# Reading a Nanobody Interface, One Substitution at a Time

Target, the CID domain-containing protein from Macrostomum lignano (possibly one domain of it): MRMNALACLEQLMDRLDKMTILEDLLPFLLDISFSDPDIYMAVINIYKRMLTDKKFGLTYNVIATKVLPHLIPYTVNPNLRRDDFRCVMETLNAMWSRLETGRAAQMKLEDADGNDSMDEYE

Starting binder, a nanobody of 121 residues: QVQLVESGGGLVQAGGSLRLSCAASGFTVAYNTMRWYRQAPGKEREWVAAIEGPEGGTYYADSVKGRFTISRDNAKNTVYLQMNSLKPEDTAVYYCNVEYLRNPGDLRYYWGQGTQVTVSA

Predicted structure:
Amino acid sequence: MRMNALACLEQLMDRLDKMTILEDLLPFLLDISFSDPDIYMAVINIYKRMLTDKKFGLTYNVIATKVLPHLIPYTVNPNLRRDDFRCVMETLNAMWSRLETGRAAQMKLEDADGNDSMDEYE
Amino acid sequence: QVQLVESGGGLVQAGGSLRLSCAASGFTVAYNTMRWYRQAPGKEREWVAAIEGPEGGTYYADSVKGRFTISRDNAKNTVYLQMNSLKPEDTAVYYCNVEYLRNPGDLRYYWGQGTQVTVSA
Repeated sequence: MRMNALACLEQLMDRLDKMTILEDLLPFLLDISFSDPDIYMAVINIYKRMLTDKKFGLTYNVIATKVLPHLIPYTVNPNLRRDDFRCVMETLNAMWSRLETGRAAQMKLEDADGNDSMDEYE
Repeated sequence: QVQLVESGGGLVQAGGSLRLSCAASGFTVAYNTMRWYRQAPGKEREWVAAIEGPEGGTYYADSVKGRFTISRDNAKNTVYLQMNSLKPEDTAVYYCNVEYLRNPGDLRYYWGQGTQVTVSA
């Protein structure tokens, strides 16, 4: 039984650099329900750490299809403190930037292969 | 459909070299992030190396950095792992992996069957 999600998240943060089973990290994080702001901020801080090194597997596809959909609804919770909200938005904007960069690189690659590109400026 | 077939494993003496291949079908390796993992008997599977699909950047676990090189040949739709200065602790089954988006909301991970690498003293 999960006894204390916050304690589990704190242990995960401490071990992040030494983890050898990276494919279990993301499913665990995505299964967390945000029962209060402390749990939400603990998850945000883990993602913030994961964004510092691409070895943690936050590709633009994972960000767009799994991570952002899980994190965005809680951003409007009135219980988020001002400083916490600022940290949340910084983290989500970094995710959005990685999404944009990765998708743009994919489109350039498709253009080089001779495919008709999507005209995202029209 | 999506298939990954590893090859190139074998028995080699410490200090030796091997090149693993991962032949891909059903998708374009250049568009998708590809990874190598390994699993020694009685141990957890661990990540070894990655090559980004769109940007082509390469990343390595600390234990193999400087000794292993991931690369790809887009014309052959194949990813490689060049393993130099092999040590007995590199002994494991090596797996190729792809992160593949079938449709929005349908992100999947496909695995090859693996190839055995054995490094003897």

The modelled site on the target is mostly helical. Its first patch, around D17, K18, M19 and L22, mixes charge with greasy side chains. K54 and K55 add positive charge, and T59, N61, V62, T65 and K66 form a more neutral stretch. The last patch runs from T101 through A105, Q106, L109 and E110 to D113 and N115, and ends in negative charge.

The nanobody reaches this surface with its three variable loops, CDR1, CDR2 and CDR3, helped by its framework. Residues are numbered sequentially along each chain, not by an antibody scheme. Structures and changes in binding alike are computed here, not measured. Each trial alters the current lead, which at first is the starting design.

## Trial 1: E99M

**Problem.** The substitution E99M replaces a negatively charged CDR3 side chain with a greasy one of similar length. Does the binder gain or lose?

**Solution.** Predicted affinity is far lower, so the current lead stays. In the lead, the binder's E99 hydrogen-bonds to the target's T59 and rests against it. The model cannot place M99 reliably. Methionine has no charged or polar group to replace that hydrogen bond, which probably contributes to the loss.

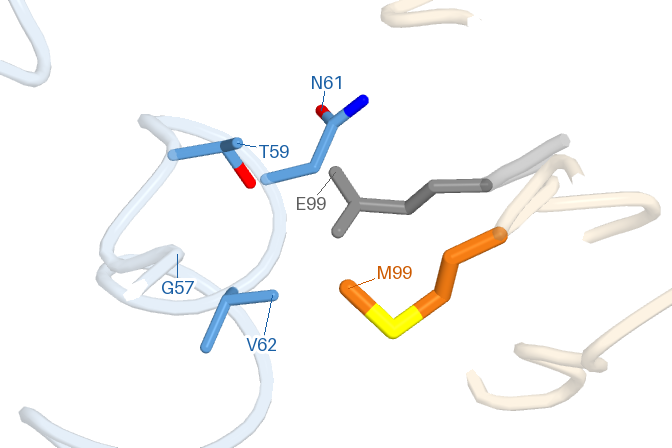
E99M near target residues T59 and N61, laid onto the earlier design's pose, with the old side chain gray, the new one orange and the target blue. Dashes in these pictures mark polar contacts in a single prediction; only those that persist from model to model count as bonds in the text.

## Trial 2: L107F

**Problem.** L107F, also in CDR3, exchanges one greasy side chain for a larger, aromatic one. Is more bulk useful here?

**Solution.** It is not, according to the model: predicted affinity is far lower and the current lead is kept. L107 sits against the target's N61 and V62, while F107 has no dependable placement. Since both residues are greasy, size or shape is the likelier trouble.

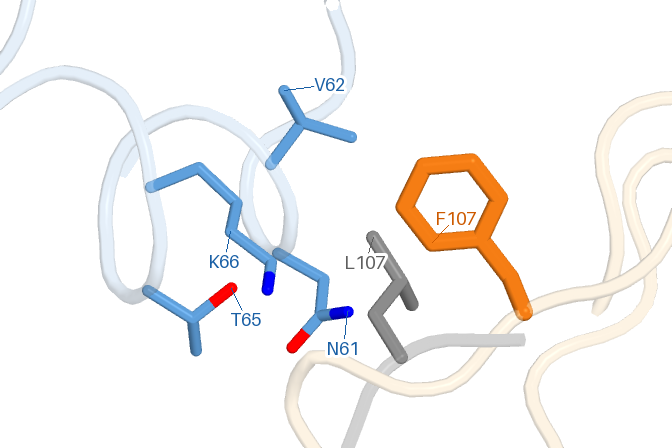
L107F near target residues N61 and V62.

## Trial 3: Y31W/E55F

**Problem.** Two substitutions arrive together: Y31W in CDR1 and E55F in CDR2. What do two larger aromatic rings do?

**Solution.** The current lead survives, because predicted affinity is far lower for the pair. Y31 had touched the target's Q106, L109 and E110 and hydrogen-bonded to D113; E55 had formed a salt bridge with K54. Neither new side chain can be positioned with confidence. Phenylalanine cannot pair with a lysine's charge, but the trial does not separate the two effects.

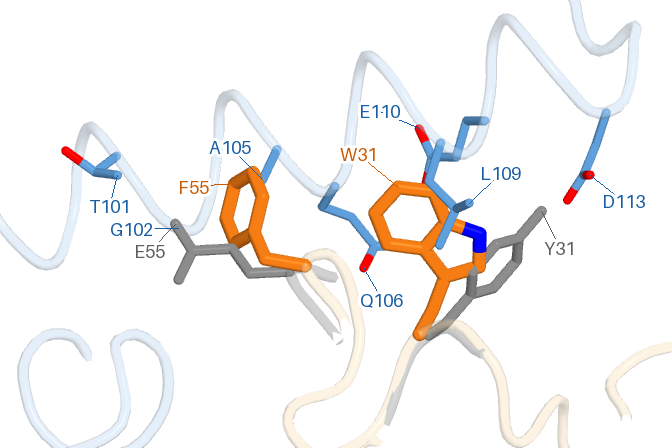
Y31W and E55F laid onto the earlier design's pose, with target residues Q106, L109, E110 and D113.

## Trial 4: P54L/L101N

**Problem.** P54L puts a longer greasy chain in CDR2, while L101N puts a polar one in CDR3. How does the combination fare?

**Solution.** Predicted affinity is again far lower, and the current lead does not change. P54 had rested on the target's A105 and Q106, and L101 on N61. The model settles on no clear position for either replacement. Losing greasy surface at 101 may matter, though the blame cannot be divided.

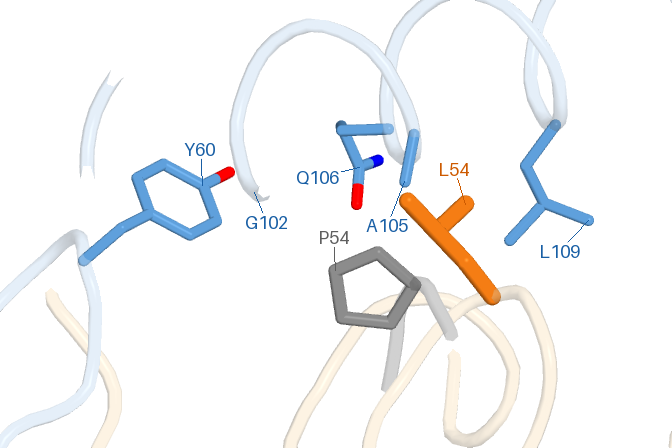
P54L laid onto the earlier design's pose, near target residues A105, Q106 and L109.

## Trial 5: Y109R

**Problem.** Y109R replaces an aromatic residue near the end of CDR3 with a positively charged one. Can this position take a charge?

**Solution.** The prediction says no: affinity comes out far lower, leaving the current lead in place. Y109 only grazes the target's V62, and R109 has no reliable pose. So slight a contact does not explain so large a fall.

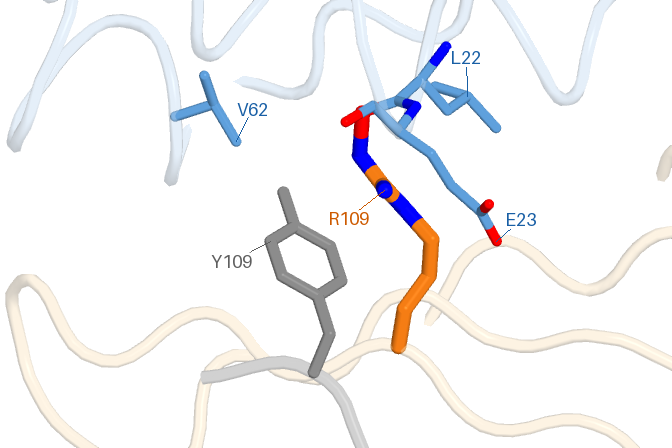
Y109R near target residues L22, E23 and V62.

## Trial 6: T33E/G105Q

**Problem.** T33E brings a negative charge into CDR1, and G105Q gives CDR3 a polar side chain where it had none. Do they help?

**Solution.** Predicted affinity is higher, and this pair becomes the current lead. T33 had merely brushed the target's T59; E33 rests on T59 and forms a salt bridge with K18. G105 had slight contact with T65 and K66, whereas Q105 holds no lasting one. The binder also shifts: Y37 gains contact with M19 and R35 with K18, though R35 and K18 are both positive, and R45 loses its salt bridge with E23. The opposite charges of E33 and K18 probably help, but G105Q was not tested alone.

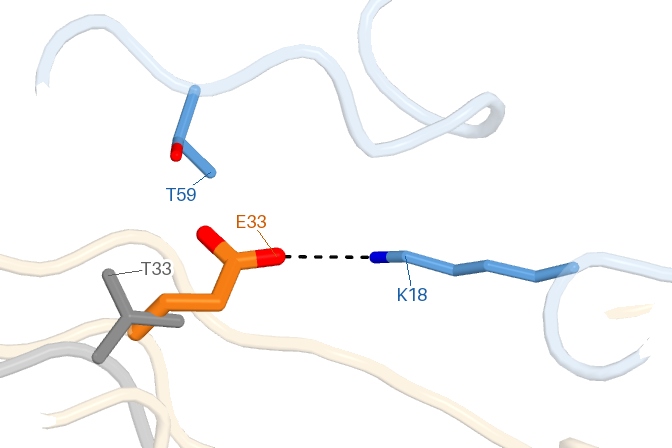
T33E near target residues K18 and T59.

## Trial 7: E33D

**Problem.** E33D keeps the negative charge in CDR1 but shortens the side chain that carries it. Is charge alone enough?

**Solution.** Predicted affinity is far lower, so E33 remains in the current lead. D33 loses the salt bridge with the target's K18 and scarcely meets T59. Elsewhere, R45 leaves M19 and L107 leaves K66. Aspartate is probably too short to keep the pairing, although that one loss may not account for the whole drop.

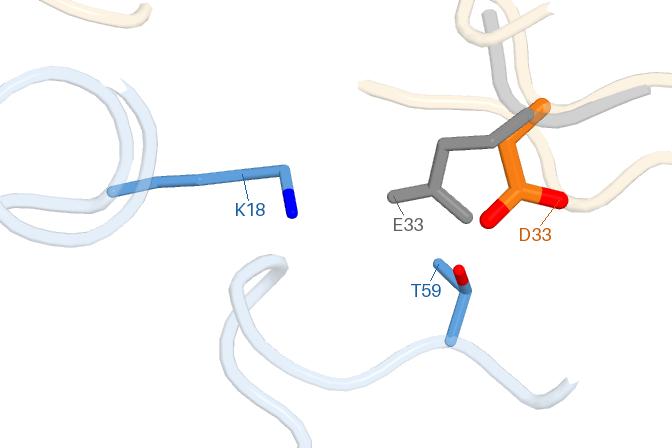
E33D near target residues K18 and T59.

## Trial 8: P54A

**Problem.** P54A trims a CDR2 proline to a small alanine. Does the interface notice?

**Solution.** Hardly: predicted affinity is about the same, and the current lead keeps its proline. Both residues rest on the target's A105 and Q106. The unchanged contacts fit the unchanged prediction.

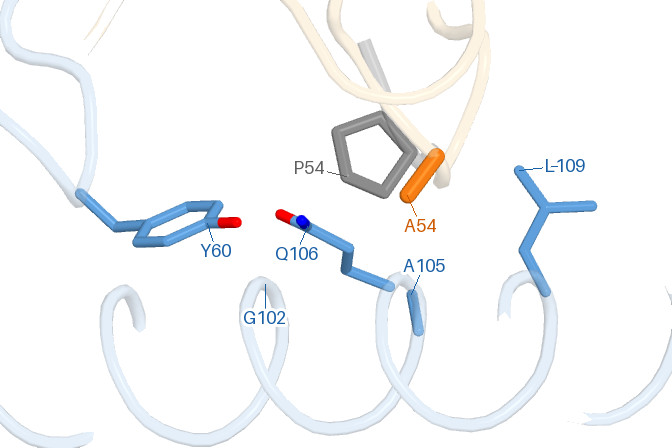
P54A near target residues A105, Q106 and L109.

## Trial 9: F27Y/Y31Q

**Problem.** In CDR1, F27Y adds a hydroxyl to an aromatic ring, and Y31Q removes a ring in favor of a polar chain. What follows?

**Solution.** With both in place, predicted affinity is far lower; the current lead holds. Residue 27 has no steady target contact in either form. Q31 keeps Q106 but gives up L109, E110 and the hydrogen bond to D113. New contacts from A30 to L109 and R35 to L22 do not make up for this, and E55 loses its salt bridge with K54 while Y59 leaves K55. The lost tyrosine ring is a likely factor, not an isolated one.

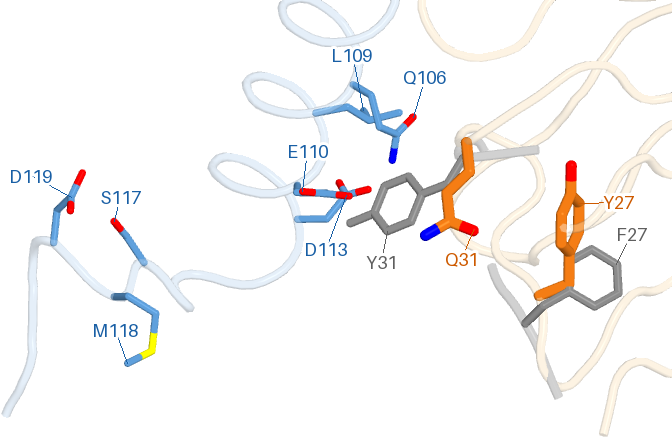
Y31Q and F27Y, with target residues Q106, L109, E110 and D113.

## Trial 10: P54F/Y59N

**Problem.** Two CDR2 substitutions, P54F and Y59N, add an aromatic ring at one position and remove one at another. Is this an even trade?

**Solution.** It is a poor one by prediction, with affinity far lower and the current lead retained. F54 keeps A105 and Q106 and adds the target's Y60. N59 keeps K54 but loses K55, and the binder's Y31 loses E110 and its hydrogen bond to D113. The bulk of F54 may disturb its neighbors, but the pairing with Y59N leaves this open.

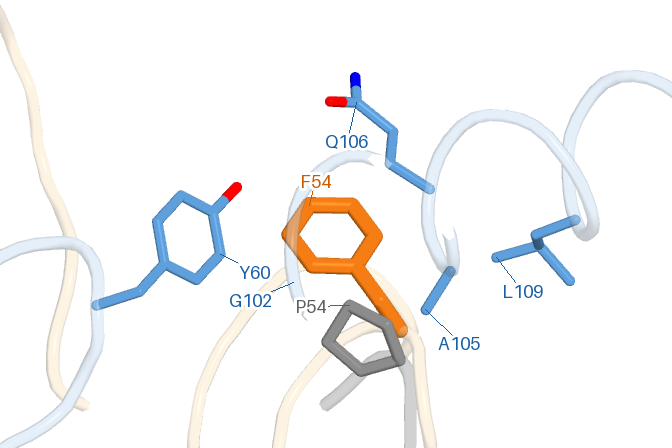
P54F near target residues Y60, A105 and Q106.

## Trial 11: L101K

**Problem.** L101K changes a greasy CDR3 residue into a positively charged one. Will the target accept it?

**Solution.** The current lead stands, as predicted affinity is far lower. L101 rests on the target's N61, and the model finds no trustworthy place for K101. This position probably favors a greasy side chain over a charged one.

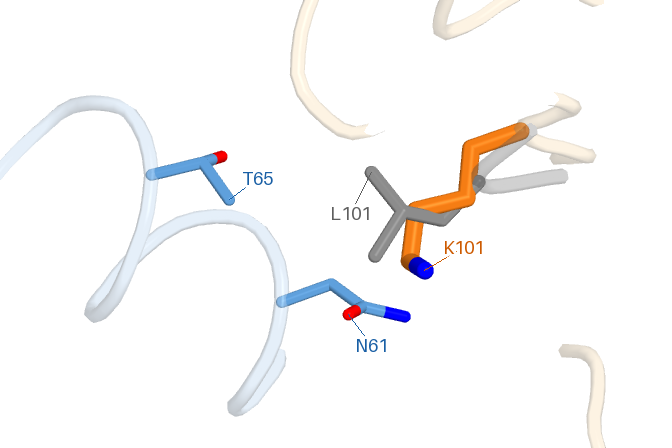
L101K near target residues N61 and T65.

## Trial 12: A30R/P54A

**Problem.** A30R adds a long positive side chain to CDR1, alongside P54A in CDR2. What does the pair do?

**Solution.** Predicted affinity is higher, and the pair joins the current lead. A30 had only grazed the target's L109; R30 rests on it and forms a salt bridge with D113. A54 touches A105, Q106 and now L109. The binder shifts again: R45 regains its salt bridge with E23, E44 comes near the like-charged D24, and both E33 and R35 lose contact with K18. Since P54A alone made little difference in trial 8, A30R is the likelier source of the gain, probably through its charge pairing.

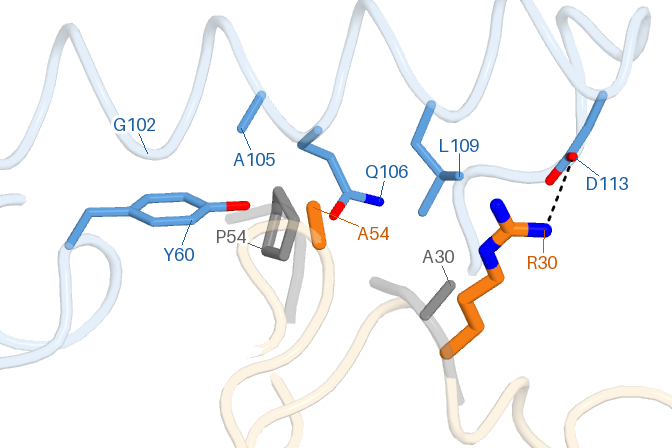
P54A and A30R near target residues A105, Q106, L109 and D113.

## Trial 13: A54S/E99T

**Problem.** A54S adds a small polar group in CDR2, and E99T shortens and neutralizes a CDR3 side chain. Are these mild changes tolerated?

**Solution.** Not in the model, where predicted affinity is far lower and the current lead is unchanged. A54 had touched A105, Q106 and L109, and E99 had hydrogen-bonded to T59. Neither replacement has a dependable pose. Losing the charge at 99 may weigh more, as E99M also fell, but A54S was never tried alone.

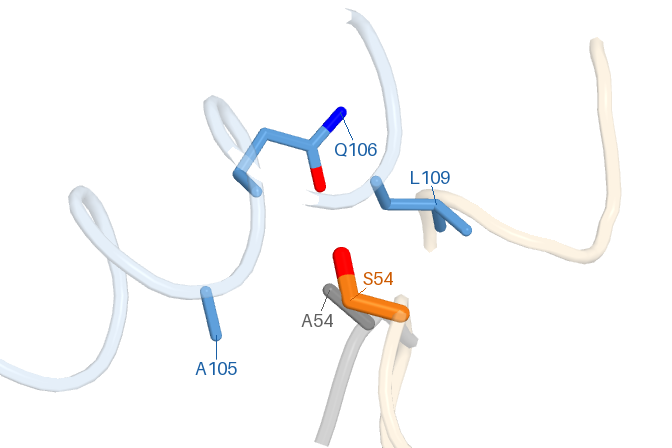
A54S laid onto the earlier design's pose, near target residues A105, Q106 and L109.

## Trial 14: G26D

**Problem.** G26D places a negative charge at the start of CDR1. Does it matter?

**Solution.** Predicted affinity is about the same, so the current lead keeps G26. Neither residue has a steady contact with the target, which fits the flat result.

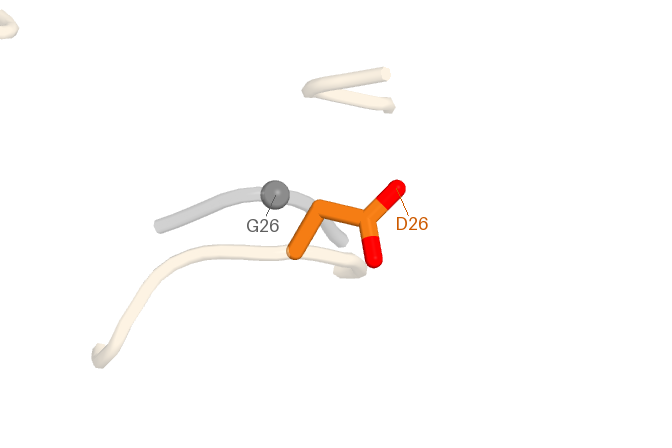
G26D, with no target residue close enough to be drawn.

## Trial 15: Y31L/Y100G

**Problem.** Y31L swaps a CDR1 ring for a greasy chain, and Y100G strips a CDR3 side chain away. Can the binder spare both tyrosines?

**Solution.** Apparently not both, for predicted affinity is far lower and the current lead remains. Y31 had met Q106, L109 and E110 and hydrogen-bonded to D113, a bond leucine's side chain cannot make. Y100 had no steady target contact. Neither new residue is placed reliably, and the two effects stay entangled.

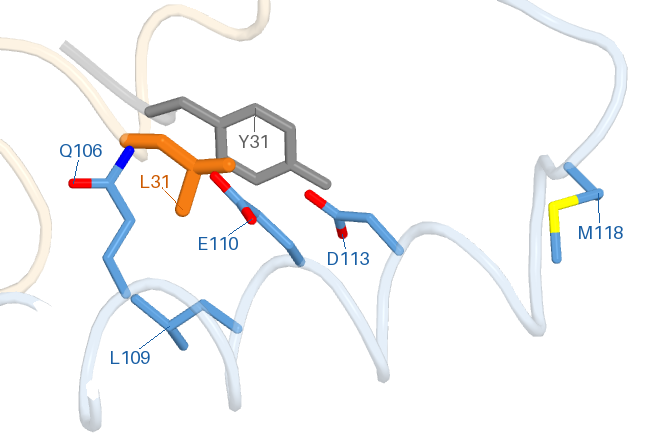
Y31L near target residues Q106, L109, E110 and D113.

## Trial 16: R35A

**Problem.** R35A cuts a long, positively charged CDR1 side chain down to a small neutral one. Is anything lost?

**Solution.** Predicted affinity is higher, and R35A enters the current lead. R35 had barely met the target's G57 and T59, and A35 has no steady contact at all. As the binder shifts, E33 leaves T59 but recovers its salt bridge with K18, and Y37 again meets M19. E44 moves away from D24, while E46 comes near the like-charged D17. Removing a bulky positive charge close to E33 may free it to pair with K18.

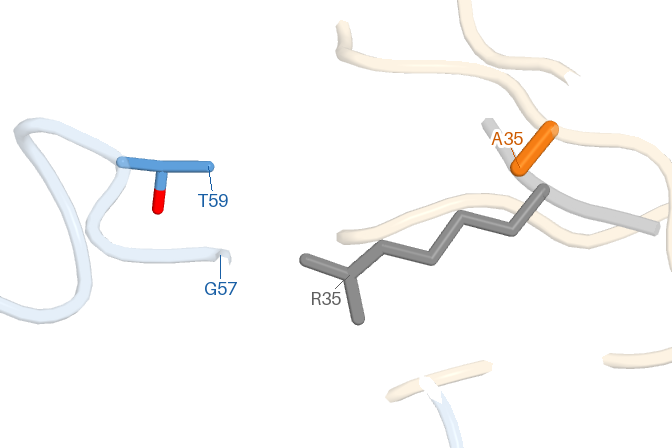
R35A near target residues G57 and T59.

## The overall best

The lead after trial 16 is the overall best, with predicted affinity far higher than the starting design's. It carries A30R, T33E, R35A, P54A and G105Q.

Final binder: QVQLVESGGGLVQAGGSLRLSCAASGFTVRYNEMAWYRQAPGKEREWVAAIEGAEGGTYYADSVKGRFTISRDNAKNTVYLQMNSLKPEDTAVYYCNVEYLRNPQDLRYYWGQGTQVTVSA

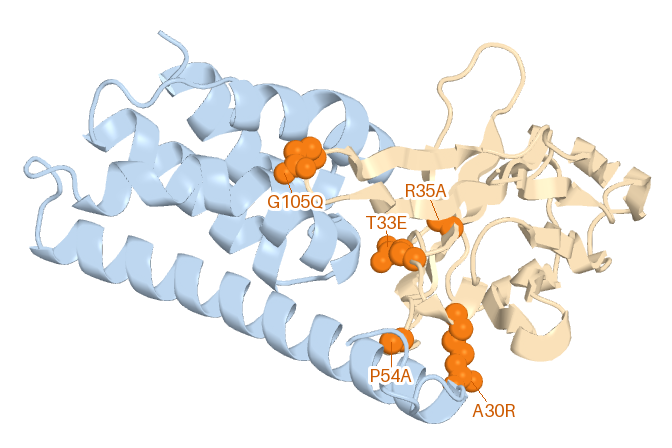
The whole final complex, with the target pale blue, the binder pale orange and the side chains that differ from the start shown as orange spheres.

## What this target wants from a binder

The predictions favor matching charge to each patch. Near the target's K18, position 33 wants a negative side chain with glutamate's length; aspartate fell far behind. Near D113, a positive arginine at 30 looks useful. At 35, small and neutral is favored over arginine.

In CDR3, the predictions favor glutamate at 99, facing T59, and leucine at 101 and 107, against N61 and V62. Lysine at 101 and phenylalanine at 107 each did badly alone. Tyrosine at 109 is also worth keeping, though its contacts do not say why.

Tyrosine at 31 appears valuable for reaching Q106, L109, E110 and D113. Tryptophan, glutamine and leucine all fared badly there, but always beside a second substitution. Position 54 accepts proline or alanine; leucine, phenylalanine and serine came only in failing pairs, so its limits are unsettled. The share of G105Q in the gain is equally unknown.

What to avoid, then, is a lost charge at 99, a charge at 101 or added bulk at 107. Position 26, away from the interface, offers little to gain from the one change tried.